# Side-chain swaps in a nanobody against a cupin barrel protein

The target was a Cupin 2 conserved barrel domain-containing protein from Alphaproteobacteria, possibly a single domain of it. The site combined strands, helices and connecting loops.

Target sequence: MSDNETQRPRFEIFRGADAPTLEECGCMTYEGDAPNLAAMQPRFAEATQARGEYNDVPYRRPGMSLARLWFKSGFPLPLHTHDCECLYYIVAGSVRMGSETLGAGDGFYVGADVPYSYTAGPEGVEILEFRNTDSFNIKVKDKPVEAWEKTVEVMRDASSRWDGENPPVRKMPEKV

Starting nanobody (VHH): EVQLVESGGGLVQAGGSLRLSCVASGIIKLKYKMAWYRQPPGNERDWVATIKLLDFTYADSVKGRFTVSRDNAKNTLYLQMNSLEPEDTATYYCWDPGRKIWGQGTLVTVSS

Computed backbone of the complex, before any changes:
Amino acid sequence: MSDNETQRPRFEIFRGADAPTLEECGCMTYEGDAPNLAAMQPRFAEATQARGEYNDVPYRRPGMSLARLWFKSGFPLPLHTHDCECLYYIVAGSVRMGSETLGAGDGFYVGADVPYSYTAGPEGVEILEFRNTDSFNIKVKDKPVEAWEKTVEVMRDASSRWDGENPPVRKMPEKV
Amino acid sequence: EVQLVESGGGLVQAGGSLRLSCVASGIIKLKYKMAWYRQPPGNERDWVATIKLLDFTYADSVKGRFTVSRDNAKNTLYLQMNSLEPEDTATYYCWDPGRKIWGQGTLVTVSS
Repeated sequence: MSDNETQRPRFEIFRGADAPTLEECGCMTYEGDAPNLAAMQPRFAEATQARGEYNDVPYRRPGMSLARLWFKSGFPLPLHTHDCECLYYIVAGSVRMGSETLGAGDGFYVGADVPYSYTAGPEGVEILEFRNTDSFNIKVKDKPVEAWEKTVEVMRDASSRWDGENPPVRKMPEKV
Repeated sequence: EVQLVESGGGLVQAGGSLRLSCVASGIIKLKYKMAWYRQPPGNERDWVATIKLLDFTYADSVKGRFTVSRDNAKNTLYLQMNSLEPEDTATYYCWDPGRKIWGQGTLVTVSS
């Protein structure tokens, strides 16, 4: 989009209730080739028992965007990259990144083309995603079919609990 | 300038199978979320299936019989339809919610 068509006002209010989804605004493009993942798609389709991911985009203008993501408990976000810088802030719940557990008030920064992954914690997670762009890609890092089979089983187990789960609710910080 | 072109429709006997394809033309890649819809004769367009990264969802009427998939190298979305019933007779469309474009449609007729 050109600046003449979508110039950002110097001040504006946005309402979360009016936010479109990532899909509706078309801001994220799936790129790259992951042939092993493509071969495993029927296995993921059979294994996934309920919807485990929700999102919206409360703010999207040239040079700035804010997305909100909710993952239900144990959601296995695979290793991937984006072609832009991303700043993440956990509002509620937790993620596990390797040996680290990040909870409400924690966050992380990922540079362009840097791979990352996480698993949603036992309560699930609500994450804010800040980007210095209004359009970006997602590229999944492919892995061997055997490793994808393990992810399929993680998805099967986690998704068996998702029907009836709600996203975590933000809690006030504990007093010191 | 982006067009979605479905193919693979045709006449098939009840109990048979078909695989539909949807190819995005031009230099543009398929978006993260893609969907299949169908329009039975004289009726409104009904949702059939949605594919995201690892998430697949289906209408109850097709679950267990239809499988959506994608091949990014071929820039193609697929719908594998098994155990077809006469009620599956419809024009099938792929849908790109990010660009808000429909394909031209491919007709599937299931004979009893």

Residues were numbered sequentially along each chain, without an antibody numbering scheme. All structures and binding effects were computed, and would need experiments to confirm them. Each variant was compared with the reference, the best design up to that point. The first reference was the starting nanobody, which could not be placed reliably on the target.

## The three CDR loops

K52N in CDR2 with G98R in CDR3 was predicted to bind worse. Neither this variant nor the reference had a dependable pose, so the comparison was uncertain and contacts could not explain it. Both swaps were dropped.

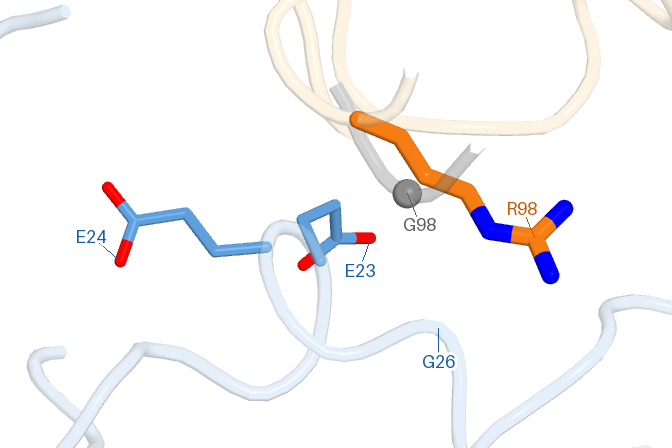
G98R near target E23, E24 and G26, with the old side chain gray, the new one orange and target residues blue. Each close-up shows one of several predicted models, with close polar atoms joined by dashes; some don't hold up in repeat predictions, and the text doesn't count them.

L53K in CDR2 with G98Q gave a predicted loss. The binder's placement was again unresolved, leaving the same doubt, and the starting design remained the reference.

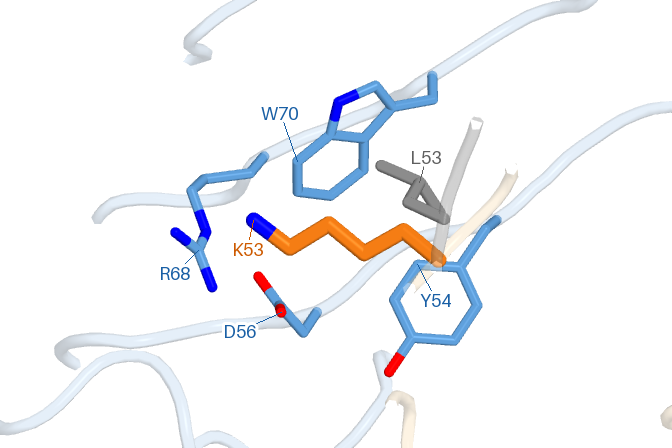
L53K near target Y54, D56, R68 and W70, with the old binder laid onto the new pose.

K31S in CDR1 was predicted to strengthen binding and was carried forward. The binder now settled into a pose, although S31 itself made no consistent contact with the target. Removing a long, charged side chain may have helped the loop fit, but the contacts did not establish why.

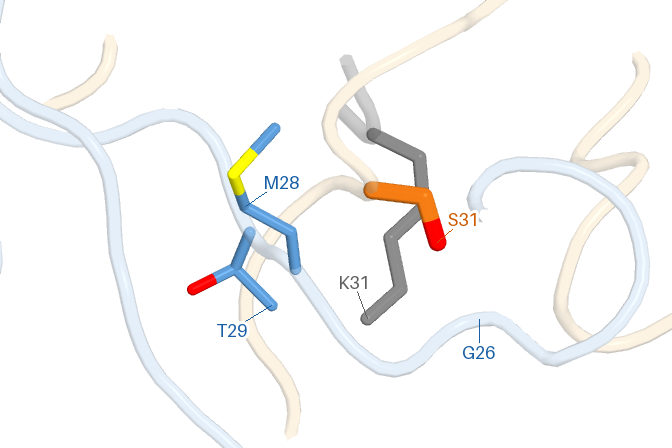
K31S near target G26, M28 and T29.

With S31N and Y32W in CDR1, predicted affinity decreased. Binder Y32 had rested against target M28, whereas the variant had no reliable pose. Either larger side chain could have crowded the loop, and neither was kept.

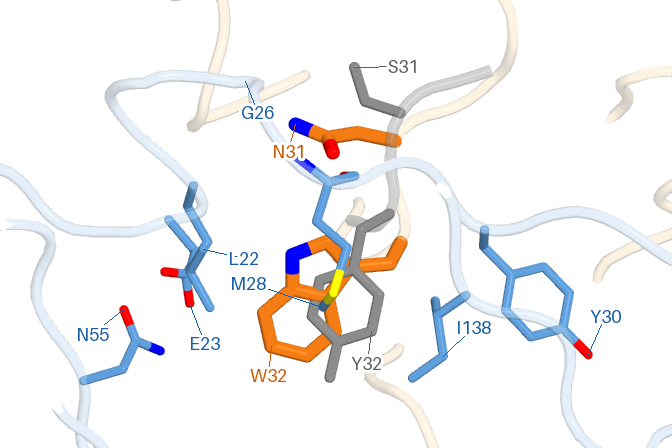
Y32W and S31N near target L22, E23, M28 and Y30.

S31R with L54T in CDR2 was predicted to bind far worse and was discarded. Binder L54 had sat among target F44, P78 and M155, and the variant could no longer be placed with confidence. A smaller, polar threonine would plausibly fill that hydrophobic pocket poorly, though the return of a long, positive side chain at 31 could also have been responsible.

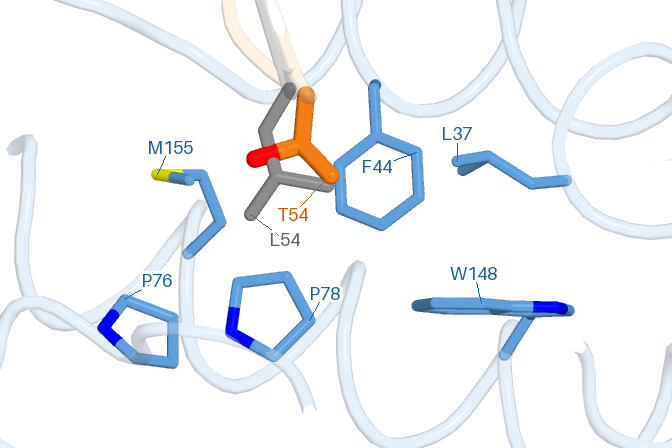
L54T near target L37, F44, P78, W148 and M155.

## CDR2 and CDR3 at the target's surface

L53I with D55R, both in CDR2, produced a large predicted gain and became the reference. Binder L53 had touched target Y30, P78 and V140, while I53 lay against Y30 and I138. Binder D55 had been close to the like charge of target E53, whereas R55 hydrogen-bonded to the backbone of target A50. Binder Y32 also gained packing against target L22 and a hydrogen bond to E23. Relief of charge repulsion was a plausible contributor, but the two swaps were not separated.

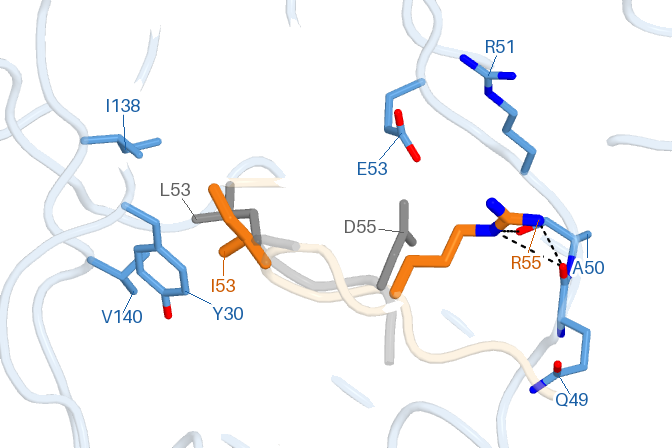
L53I and D55R near target Y30, A50, E53, I138 and V140.

For G98R alone, predicted affinity was much lower. Binder G98 had formed a backbone-to-backbone hydrogen bond with target E23, which R98 exchanged for packing against G26. Binder K100 lost its hydrogen bond to the target's E24 backbone, and binder K29 lost contact with target E31. Glycine's small size and flexibility probably allowed CDR3 to approach closely, so it stayed.

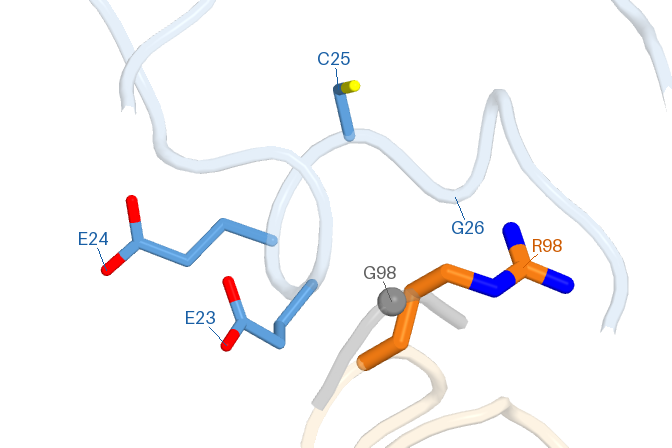
G98R near target E23, E24, C25 and G26.

Y58H in CDR2 was predicted to weaken binding and was not retained. The tyrosine had only grazed target A45, and the histidine had no lasting contact. Binder Y32 also lost its packing on target L22 and hydrogen bond to E23, suggesting an effect beyond the swapped position.

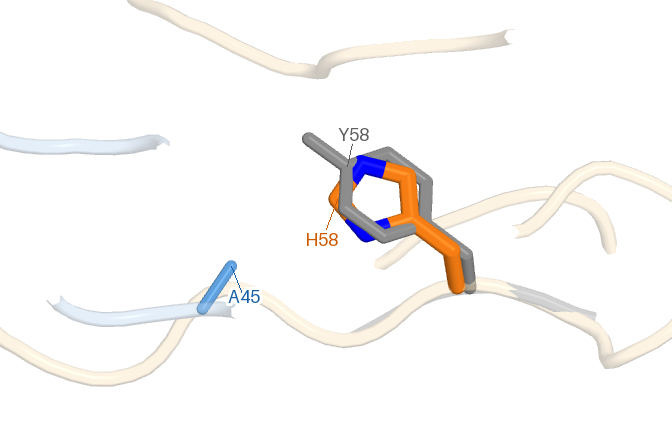
Y58H near target A45.

R99F in CDR3 left predicted affinity about the same. The arginine had brushed target T29, while the phenylalanine found no steady partner. The backbone of binder V68 gained a hydrogen bond to target Q41 without evident benefit. Position 99 seemed peripheral, and the reference was unchanged.

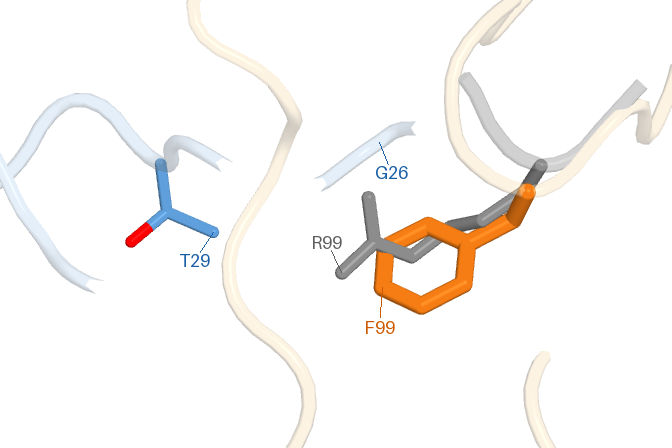
R99F near target G26 and T29.

## Target E31, the Q41 helix and the T48–A50 loop

K29H in CDR1 with F56W in CDR2 was predicted to bind better, and both were kept. H29 preserved the lysine's packing against target T29 and E31 and added a hydrogen bond to E31. The larger ring of W56 retained target Q41 and F44 and reached L37. Binder Y58 gained a hydrogen bond to Q41, and framework T67 packed against it. Binder N72 traded contact with target E31 for a backbone hydrogen bond to D33. Either swap, or both, could have supplied the improvement.

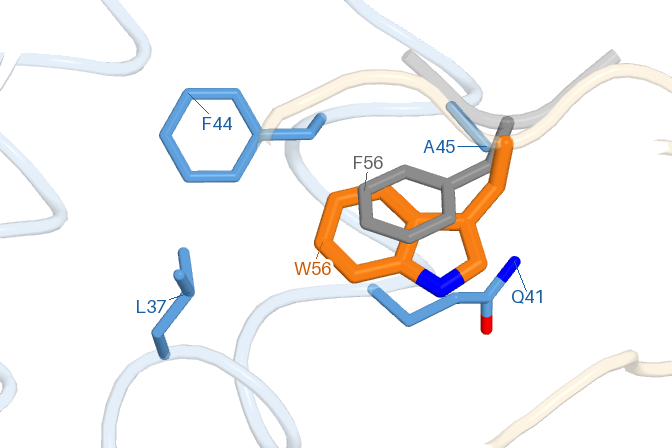
F56W near target L37, Q41, F44 and A45.

Predicted affinity increased with K33A in CDR1 and R55K in CDR2, making this pair the new reference. A33 still touched target E23, as the lysine had. Where R55 had bonded to the backbone of target A50, K55 reached the backbones of T48, Q49 and A50 and packed against Q49. Its ammonium group probably suited that loop's carbonyl oxygens. Binder I53 also gained contact with target V140, and binder K52 no longer sat near the like charge of target R51. The swaps' separate contributions were unknown.

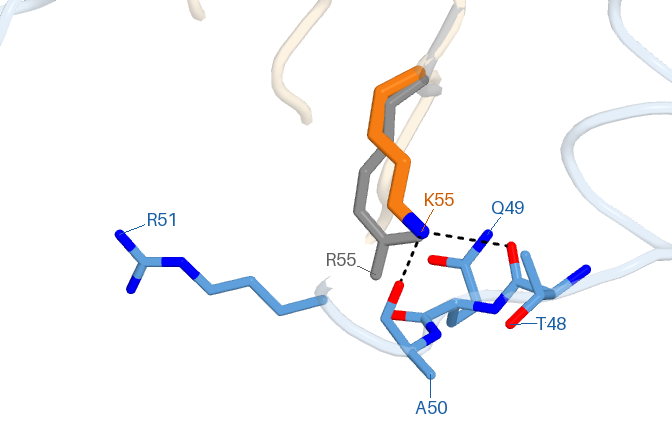
R55K near target T48, Q49, A50 and R51.

## Around target E23 and Y30

Y32H with G98L brought a large predicted loss. Binder Y32 had packed against target L22, E23, M28 and Y30, hydrogen-bonded to E23 and paired its backbone with that of M28. Binder G98 had held the E23 backbone. The variant lacked a trustworthy pose, perhaps because histidine covered less surface or leucine obstructed CDR3, and it was set aside.

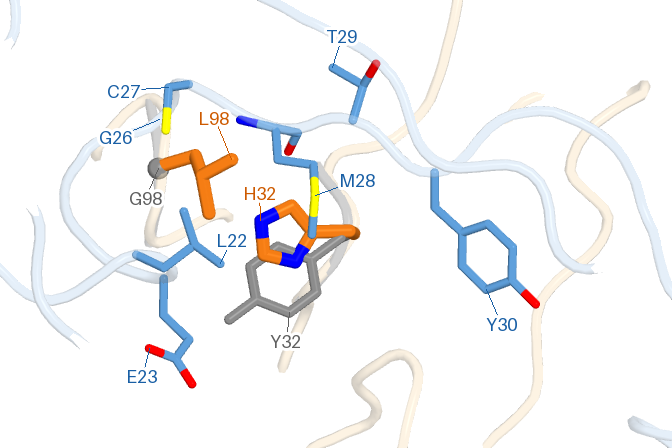
Y32H and G98L near target L22, E23, M28 and Y30, with the variant laid onto the earlier design's pose.

Y32K with G98K was predicted to weaken binding greatly. No reliable pose replaced the contacts of the tyrosine and glycine. Positive charge near the acidic target E23 and E24 apparently could not compensate for lost shape and flexibility, so the reference stood.

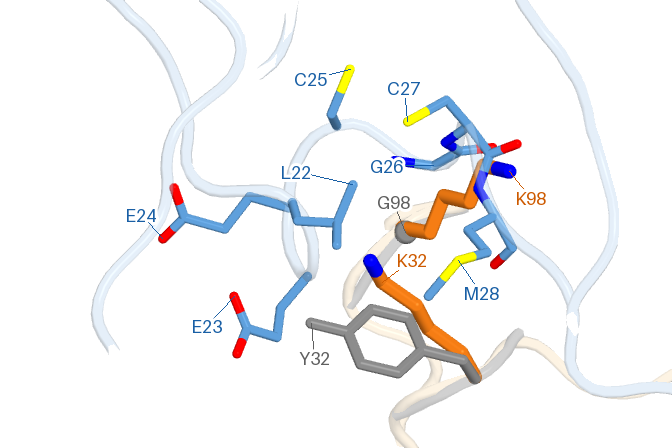
Y32K and G98K near target L22, E23, E24 and M28, with the variant laid onto the earlier design's pose.

With I53W in CDR2 and P97N in CDR3, predicted affinity was far lower. W53 kept the isoleucine's partners, target Y30, I138 and V140, and added L77, P78 and H80. N97 hydrogen-bonded to the target's E23 backbone, where proline had only skimmed E23 and E24. However, the pose shifted. Binder K55 gained contact with target A50, but L54 lost target L37 and W148, and Y32 lost its hydrogen bond to E23. The new contacts seemed to come at the expense of better ones, and both swaps were dropped.

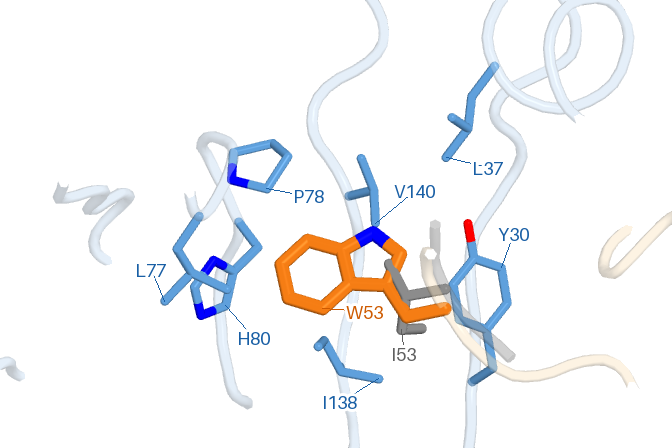
I53W near target Y30, L77, P78, H80, I138 and V140.

H29Y with K52L was predicted to bind much worse and was not adopted. Binder Y29 still lay against target T29 and E31 but lacked the hydrogen bond to E31. L52 still touched target E23 but could not form the lysine's salt bridges with E23 and E53. Binder Y32 lost its E23 hydrogen bond and its contact with target Y30, and binder L54 parted from target W148. Leaving the acidic residues without their partners was a likely cost.

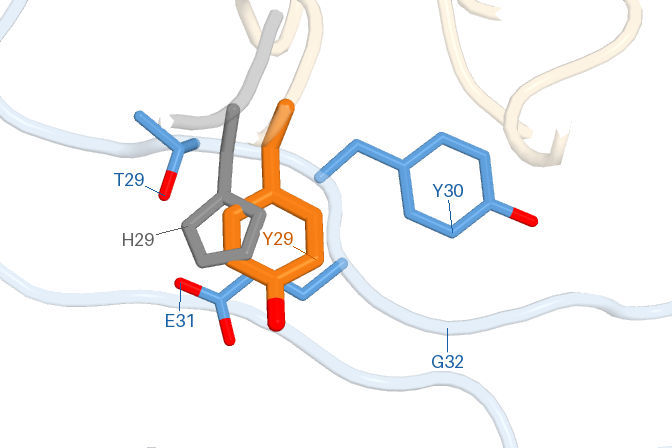
H29Y near target T29, Y30, E31 and G32.

L30F in CDR1 with T57R in CDR2 gave a predicted loss, leaving the reference in place. Binder L30 had paired its backbone with target Y30, whereas F30 made only glancing contact with T29 and Y30. Binder T57 had packed against target Q49, while R57 had no stable partner. Binder Y32 and N72 both lost contact with target Y30, and Y32 lost its hydrogen bond to E23. Either bulkier residue may have disturbed the fit.

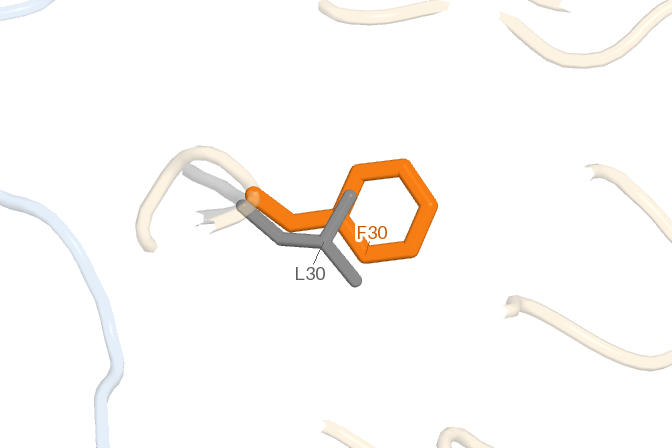
L30F, with no target residue close enough to be drawn.

## The complex and what the target wants

The best design overall carried K29H, K31S, K33A, L53I, D55K and F56W. It was predicted to bind far better than the start, with a confidently modelled interface.

Final sequence: EVQLVESGGGLVQAGGSLRLSCVASGIIHLSYAMAWYRQPPGNERDWVATIKILKWTYADSVKGRFTVSRDNAKNTLYLQMNSLEPEDTATYYCWDPGRKIWGQGTLVTVSS

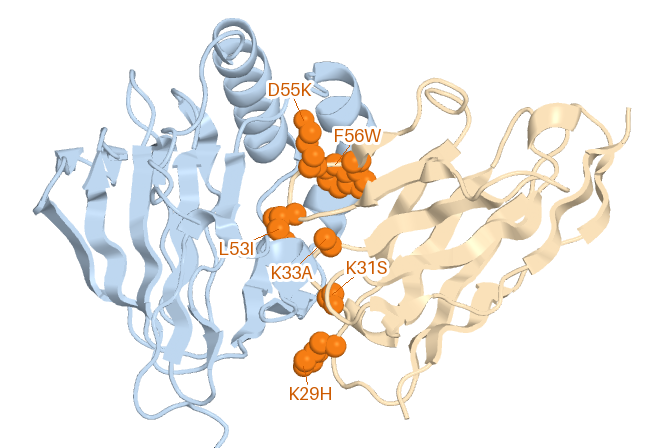
The whole final complex, with the target pale blue, the binder pale orange and side chains that differ from the start as orange spheres.

The predictions favored a hydrophobic center in CDR2, with binder I53 against target Y30, I138 and V140, L54 in the pocket of target L37, F44, P78, W148 and M155, and W56 beside the target's Q41 helix. Around it they favored specific polar partners: binder K52 for target E23 and E53, K55 for the target's T48–A50 backbone, H29 for target E31 and Y58 for target Q41.

In CDR1 and CDR3, they favored a small serine at binder position 31, a tyrosine at 32 for both packing and hydrogen bonding, and backbone pairing through L30, Y32 and G98. They argued most directly against arginine at 98 and histidine at 58. Evidence from paired swaps also cautioned against an acidic residue at 55, an uncharged one at 52, a bulky ring at 53, a small polar residue at 54 and replacing the tyrosine at 32.